Design review of a minibinder against a polysaccharide pyruvyl transferase domain-containing protein

The starting design was an 82-residue minibinder with four helices, set against a largely helical face of a polysaccharide pyruvyl transferase domain-containing protein from the Klebsiella/Raoultella group. All structures and outcomes here are predictions, with no measurements behind them.

Target sequence: MYLLSRSQSFYGTSLHGVITAMSFGIPHFCLNEKIDKITSFVKTWSVDPFITPIEVTDIKDMVIQMEKFDNTDLLSAVSRSQAIISASLNKISNML

Starting binder sequence: SDSFGGEEETEEEQAQLEFMLALMKAADPEGTERLFRRAAKRFKGKTRKEIKEIILDALKDEPPSFAELFANVVAKEVFKRQ

Folding the sequences together gives this model.
């Protein structure tokens, strides 16, 4: 179902996993706050609650909370990033 | 690492570059490639670092972490085409 493919969630320490989940508009949580590059990435490109790492012991409760997740804000953040990218492509093209 | 290529791009850094490149291609696929080819011609002889610095300066009004990632992608892709 619908939500069968949309009910997947990512919990882990792989940036590829975070990016893939984010691109599909599904929950994506980093399990280790010491991975600075993932933390910086999600603070820049994602939205709450995905910008704050969680503990492994939180996963069970978070899976339940995410059954009601609405991905509208996440998909809007991805679209906003594309607008900035288009503007930047234009800036670079104009200087060539 | 560091072969050449600056290394090294950790697995995480490479994923960030792949993400930014994918977003650029989604925004304007033909324009993105044309930009890389034109920049490769314009910046012929420059190092990857020099190209990155030029792009960062052009994007100084954008959010810093975005500008850094965008500039890294452009420098990498432009340098590959030289």
């Amino acid at each position: 179902m619908y939500l069968l493919s949309r009910s997947q969630s990512f919990y882990g320490t792989s940036l590829h996993g975070v990016i893939t989940a984010m691109s599909f508009g599904i929950p994506h949580f980093c399990l280790n706050e010491k991975i600075d590059k993932i933390t910086s990435f999600v603070k820049t490109w994602s939205v709450d609650p995905f910008i704050t790492p969680i503990e492994v012991t939180d996963i069970k409760d978070m899976v339940i909370q995410m059954e009601k997740f609405d991905n509208t804000d996440l998909l809007s953040a991805v679209s906003r990033s594309q607008a900035i990218i288009s503007a930047s492509l234009n800036k670079i093209s104009n200087m060539l | 690492s560091d072969s050449f290529g600056g290394e090294e791009e950790t697995e995480e850094e490479q994923a960030q570059l792949e993400f930014m490149l994918a977003l650029m291609k989604a925004a304007d696929p033909e324009g993105t490639e044309r930009l890389f080819r034109r920049a490769a011609k314009r910046f012929k002889g420059k190092t990857r670092k020099e190209i990155k610095e030029i792009i960062l300066d052009a994007l100084k009004d954008e959010p810093p972490s975005f500008a850094e990632l965008f500039a890294n992608v452009v420098a990498k892709e432009v340098f590959k085409r030289q």

The binder's first helix placed Phe19 among target Ile19, Met22, Phe41 and Trp45. Its second helix covered target Leu89, Ile92 and the terminal Leu96. In the loop after the third helix, Leu59 lay against target Ser88, Lys91 and Ile92, and Glu62 formed a salt bridge with that lysine. Phe66 and Phe70, on the fourth helix, together spanned target Ile84, Ile85, Ser88 and Leu89. Each trial mutated the best binder so far, called the template.

Trial 1 made Leu23→Phe in the first helix, and the ranking stayed about the same. The ring kept leucine's contact with target Ile85 and also reached target Ser23 and Ser81. This wider reach brought no evident advantage, and the starting design remained the template.

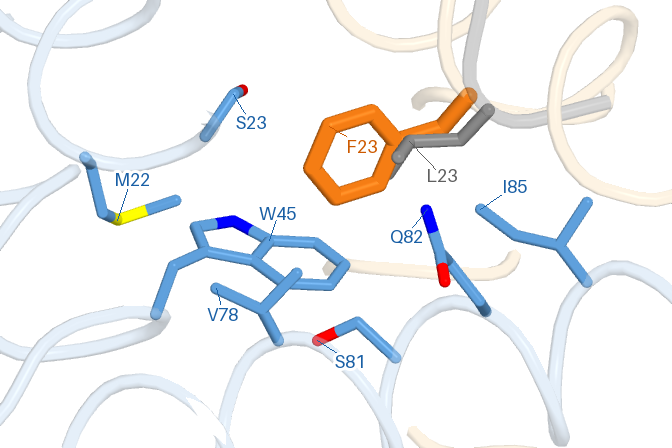
Binder Leu23→Phe, with the old side chain gray, the new one orange, and target residues including Ser23, Ser81 and Ile85 blue. The close-ups each come from a single predicted structure, whose polar contacts are dashed; a bond that most other predictions lack is treated as absent in the text.

Trial 2 combined Gly6→Asp, Phe19→Thr, Thr32→Ala and Ala58→Pro, and the modelled interaction got stronger. Pro58 rested on target Lys91 and Met95, which alanine had only grazed from its loop. The smaller Thr19 kept target Ile19 and Phe41 but gave up Met22 and Trp45, while binder Leu23 picked up target Phe41 and Trp45. Binder positions 6 and 32 had little or no contact before or after. Proline may have steadied the loop, or the first helix may have seated better, but no mutation was tested alone. All four entered the template.

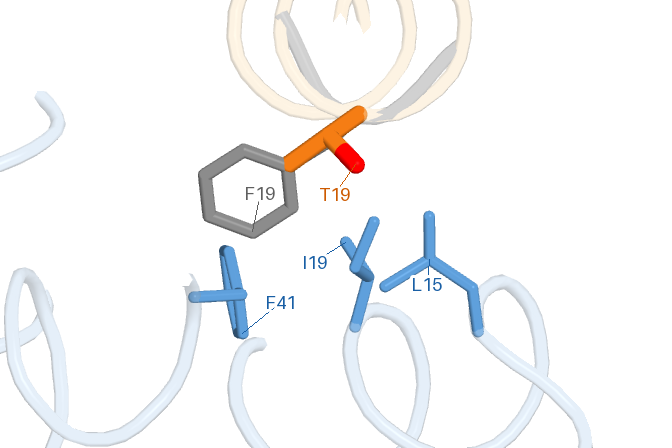
Phe19→Thr beside target Leu15, Ile19 and Phe41, with the old binder overlaid on the new pose.

Trial 3, Leu35→Ile in the second helix, was expected neither to help nor to hurt. Isoleucine retained target Leu89 and Ser93 but lost Ile92, suggesting some latitude in the shape of an aliphatic side chain here. The template kept leucine.

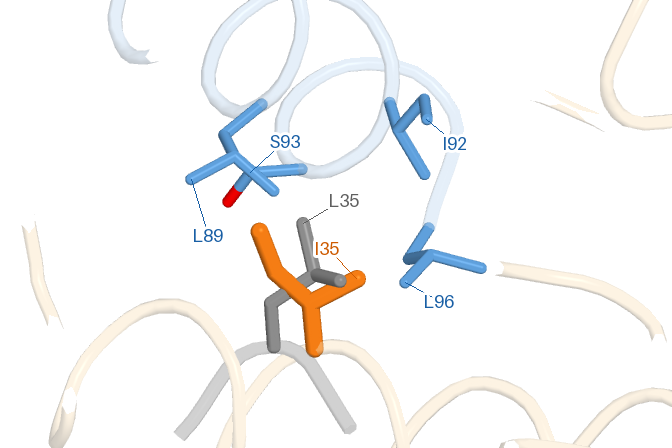
Leu35→Ile with target Leu89, Ile92, Ser93 and Leu96.

Trial 4 paired Leu59→Trp with Phe66→Ile and ranked lower. Tryptophan met the same target residues as leucine, whereas Ile66 no longer reached target Ile84, Ile85 or Ser88. Losing that ring's coverage was a plausible cause, although the bulky indole may also have disturbed the loop, where Pro58 parted from target Lys91. Neither mutation was kept.

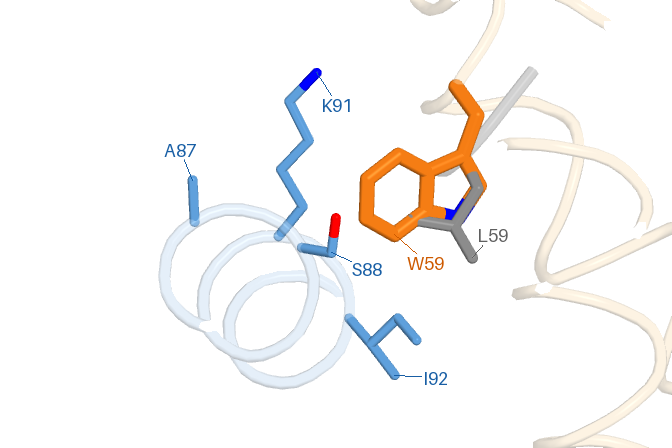
Leu59→Trp near target Ser88, Lys91 and Ile92.

In trial 5, Met24→Ile in the first helix left predicted affinity essentially unchanged. Both side chains touched target Ile85 and Leu89, so one hydrophobic residue appeared to stand in for the other, despite some shifted contacts elsewhere. Methionine stayed.

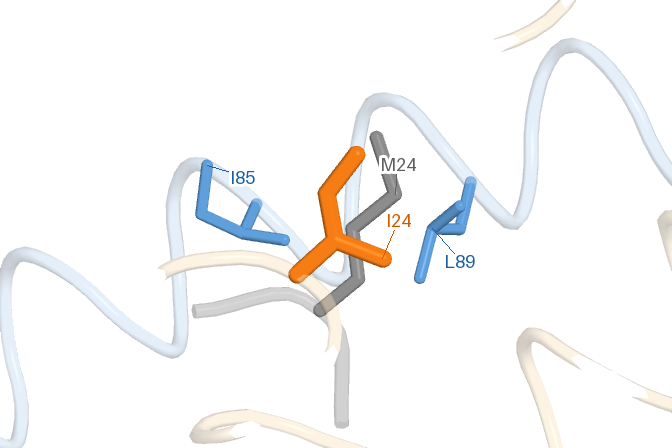
Met24→Ile beside target Ile85 and Leu89.

Trial 6 introduced Leu23→Ile, Glu62→Asp, Phe66→Ser and Phe70→Tyr, a set predicted to destabilize the complex. Asp62 preserved the salt bridge and added a hydrogen bond to target Ser88. However, Ile23 lost target Trp45, Ser66 made no lasting contact, and Tyr70 lost target Leu89 and Ile92. The thinner hydrophobic coverage probably outweighed the new bond, and the set was discarded.

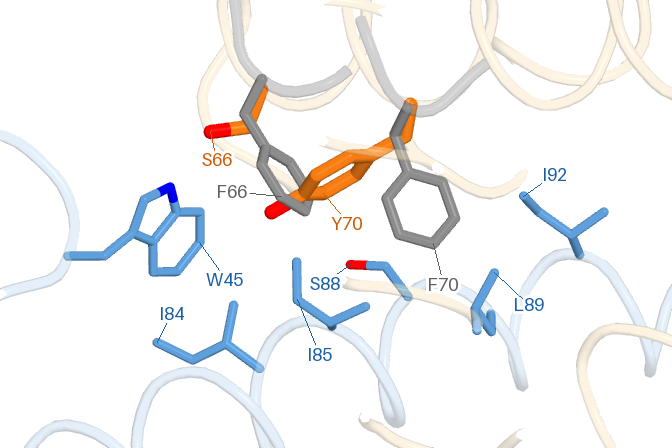
Phe70→Tyr and Phe66→Ser with target Trp45, Ile84, Ile85, Ser88, Leu89 and Ile92.

Trial 7 brought Ala26→Ile and Glu62→Arg, which together were expected to enhance affinity. On the first helix, position 26 exchanged a backbone hydrogen bond to target Gln82 for packing against target Ile19 and Ser23. Arg62 hydrogen-bonded to target Ser88 but replaced the salt bridge to Lys91 with a close pair of positive charges. The added packing may have outweighed that repulsion, though the two mutations were not separated. Both joined the template.

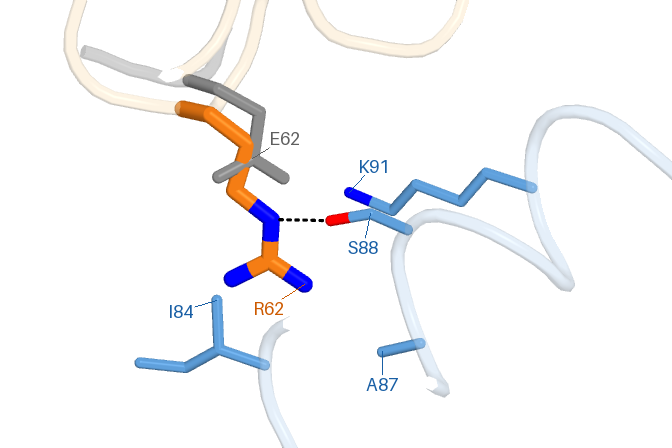
Glu62→Arg near target Ile84, Ala87, Ser88 and Lys91.

With Leu23→Phe and Leu35→Met in trial 8, the modelled interaction got weaker. Phe23 added target Met22 and Ser81, but nearby Ile26 lost target Ser23, and Met35 let go of target Leu89 and Leu96. Phe23 had been neutral earlier, which cast suspicion on methionine, although the ring now had different neighbours. The template was unchanged.

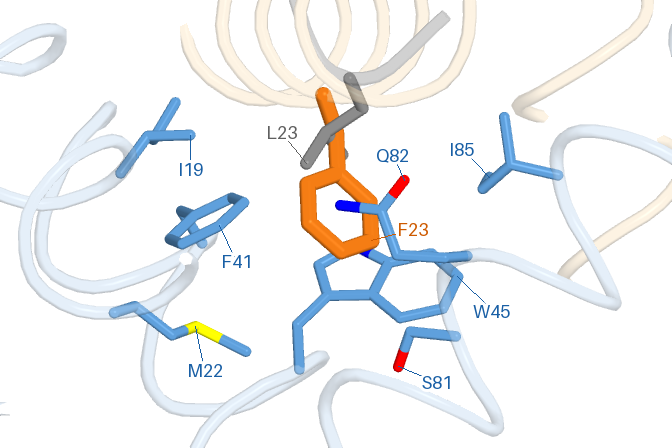
Leu23→Phe among target Met22, Phe41, Trp45, Ser81 and Ile85.

Trial 9, Phe43→Arg with Arg62→Asn, ranked about level with the template. Position 43, on the second helix, lost target Leu96, while position 62 shed both its hydrogen bond and its like-charge pairing. Binder Asp28 gained a hydrogen bond to target Ser86. Either these changes offset one another or the lost contacts mattered little. The pair was not adopted.

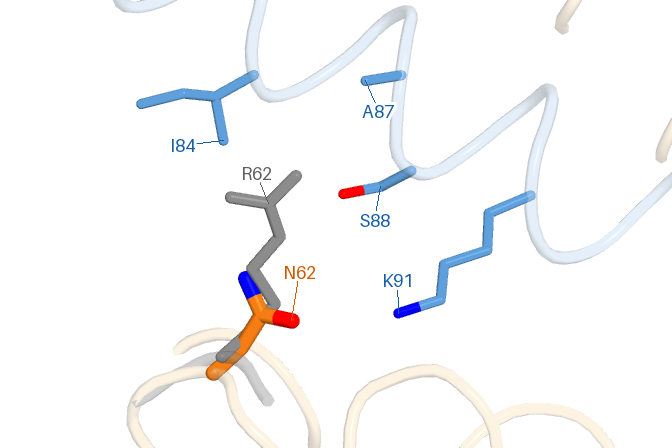
Arg62→Asn beside target Ser88 and Lys91.

Trial 10 made Leu59→Gly, which was expected to reduce affinity sharply. Leucine had lain against target Ser88 and Ile92, and without it the binder could not be placed reliably, leaving the new contacts unknown. Glycine removes a hydrophobic side chain and loosens the backbone, and either could have undermined this loop. Leucine was retained.

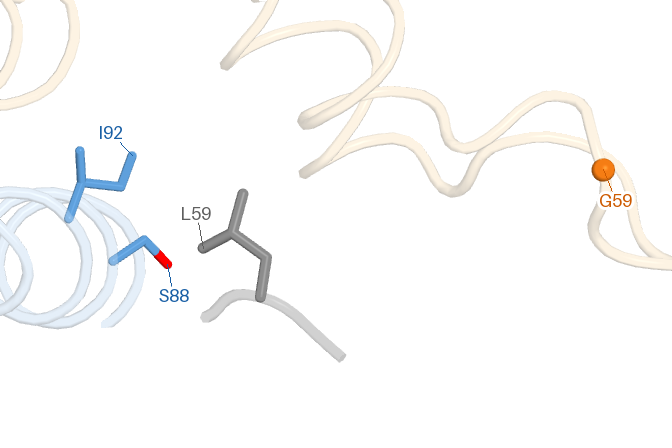
Leu59→Gly with target Ser88 and Ile92, the variant superimposed on the earlier design's pose.

In trial 11, Leu35→Arg was predicted to destabilize the complex severely. Leucine had touched target Leu89, Ile92, Ser93 and Leu96, but arginine reached only Leu96. A long, charged side chain was presumably a poor match for this mostly nonpolar patch, and it was dropped.

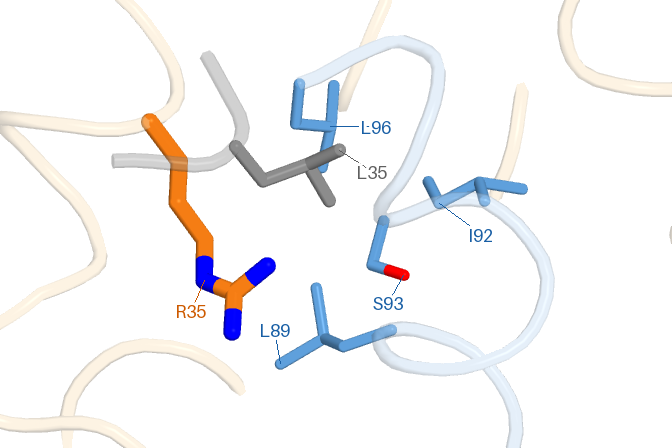
Leu35→Arg near target Leu89, Ile92, Ser93 and Leu96.

Trial 12 combined Arg38→Glu and Phe70→Gly and ranked far lower. On the second helix, Glu38 lost arginine's hydrogen bond to target Ser93 and only brushed Leu96. Gly70 gave up all of the ring's contacts, with target Ile85, Ser88, Leu89 and Ile92. Emptying so central a site seemed the likelier cause, but the charge reversal could have contributed. Neither went forward.

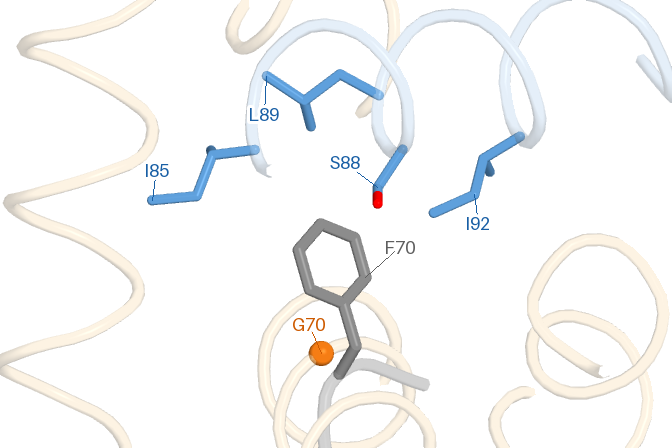
Phe70→Gly with target Ile85, Ser88, Leu89 and Ile92.

Trial 13 tested Phe66→Val, and the modelled interaction became much weaker. Phenylalanine had covered target Ile84 and Ser88, whereas valine held no steady contact, and binder Pro58 also slipped away from target Lys91 and Ile92. Like isoleucine and serine before it, valine was probably too short to do the ring's job. The template kept Phe66.

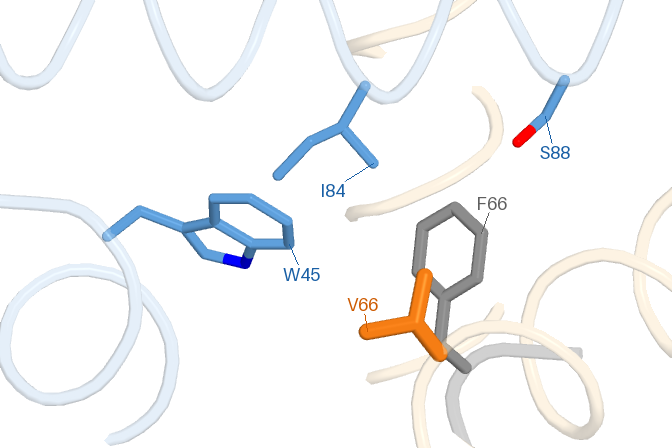
Phe66→Val beside target Trp45, Ile84 and Ser88.

Trial 14 paired Met24→Gln with Leu59→His and was expected to hurt greatly. Gln24 kept target Ile85 and Leu89 and added Ser86. His59 hydrogen-bonded to the backbone of target Ser88 and touched Lys91 but lost Ile92, while binder Thr19 and Leu23 parted from target Phe41. Setting polar groups against nonpolar surface likely cost more than the new contacts returned. Both mutations were rejected.

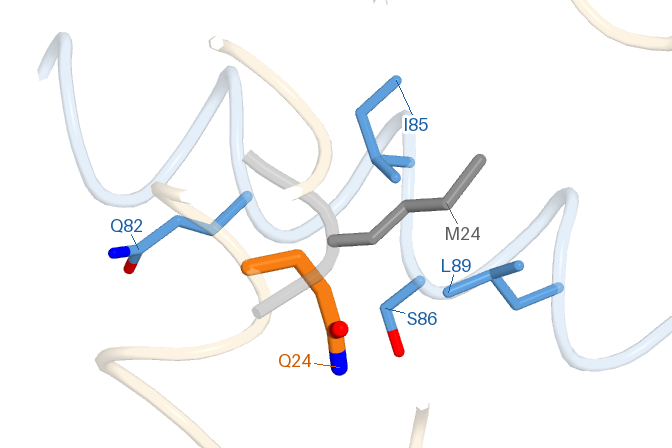
Met24→Gln near target Ile85, Ser86 and Leu89, with the old binder overlaid on the new pose.

Trial 15, Leu35→Val, was predicted to stabilize the complex. Valine held target Leu89, Ile92 and Ser93 while releasing Leu96, and binder Asp28, in the preceding loop, gained a hydrogen bond to target Ser86 and contact with Leu89. The shorter side chain may have let that loop settle closer without uncovering the hydrophobic patch. Val35 entered the template.

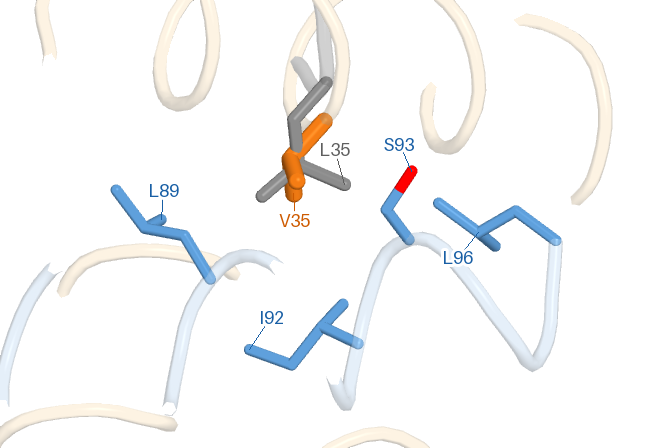
Leu35→Val beside target Leu89, Ile92, Ser93 and Leu96.

In trial 16, Leu59→Tyr and Phe70→Val were expected to reduce affinity by a wide margin. Tyr59 lost target Ser88 and Ile92 and merely skimmed Lys91, and Val70 retained only target Ser88. Both positions thus withdrew from target Ile92, a plausible reason for the decline, though their shares were unresolved. The template stood.

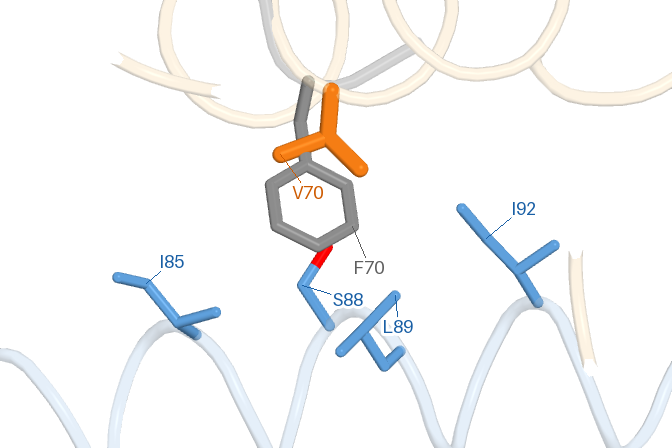
Phe70→Val near target Ile85, Ser88, Leu89 and Ile92.

Trial 17 made Ala27→Leu at the end of the first helix and ranked higher. Alanine had touched target Gln82 and Ile85, whereas leucine lay along Ser81 and Gln82. Farther along the helix, Glu18 gained a salt bridge to target Lys37 and Thr19 met target Leu15, while Met20 lost target Trp45 and Ile85. The benefit may have come from reseating the helix, since the local contacts alone did not explain it. Leu27 was carried forward.

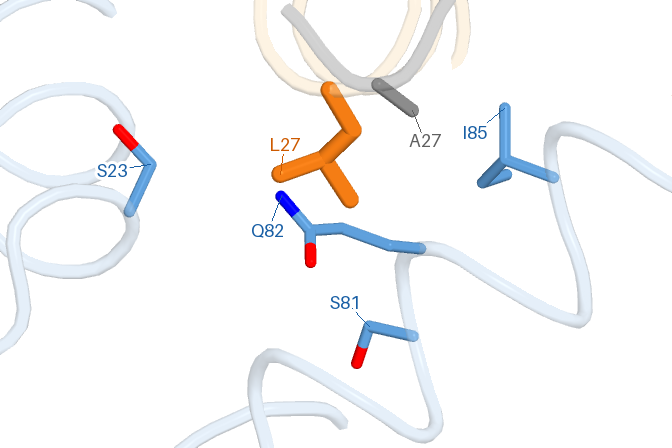
Ala27→Leu with target Ser23, Ser81, Gln82 and Ile85.

Trial 18, Arg38→Met, left the modelled interaction about as strong as before. Methionine stayed against target Leu96 without the hydrogen bond to Ser93, suggesting that the bond was dispensable. Arginine remained.

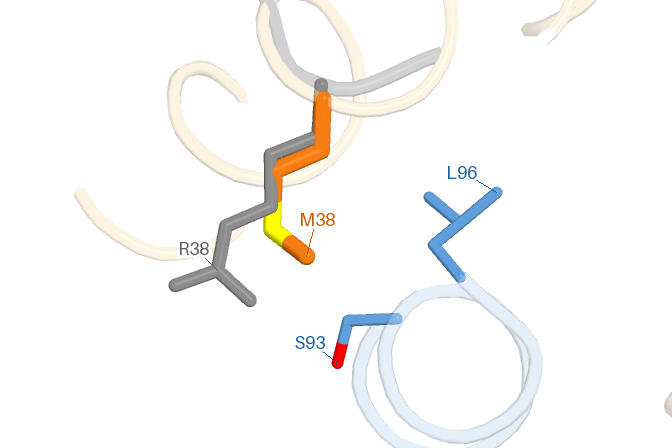
Arg38→Met beside target Ser93 and Leu96.

The best design was the template from trial 17, which ranked far higher than the start and had a confidently predicted interface. It carried Gly6→Asp, Phe19→Thr, Ala26→Ile, Ala27→Leu, Thr32→Ala, Leu35→Val, Ala58→Pro and Glu62→Arg.

Final binder sequence: SDSFGDEEETEEEQAQLETMLALMKILDPEGAERVFRRAAKRFKGKTRKEIKEIILDPLKDRPPSFAELFANVVAKEVFKRQ

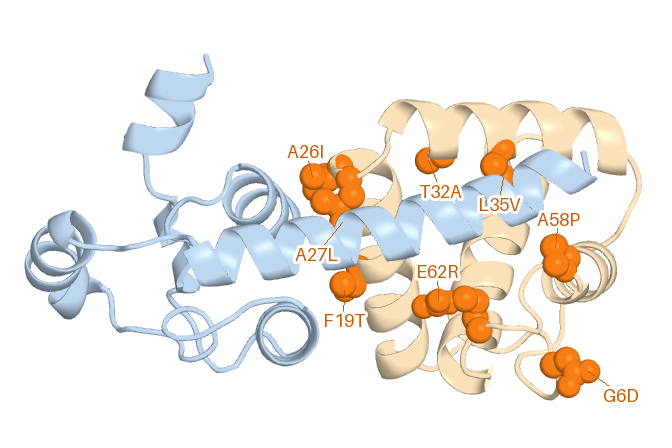
The final complex, with the target pale blue, the binder pale orange, and side chains that differ from the start as orange spheres.

The predictions favored close hydrophobic coverage of the target from Ile84 to Leu96, especially around Ser88, Leu89 and Ile92. Binder Leu59, Phe66 and Phe70 appeared to carry that interface, since every variant that replaced any of them ranked lower. Single mutations supported this for positions 59 and 66, whereas position 70 was changed only alongside others. Binder position 35 was best served by a compact aliphatic side chain, with valine ahead of leucine and isoleucine about equal to leucine.

Around that core, the favored binder had leucine at 27 and, with credit shared among accompanying mutations, threonine at 19, isoleucine at 26 and proline at 58. Its positions 23 and 24 each tolerated a hydrophobic substitute. Individual polar contacts looked more negotiable, as the salt bridge from binder position 62 and the hydrogen bond from 38 were each given up without a net penalty. The predictions argued against shrinking either phenylalanine on the fourth helix, putting glycine or an aromatic ring at 59, placing arginine at 35, or trading nonpolar coverage of the target helix for an extra hydrogen bond.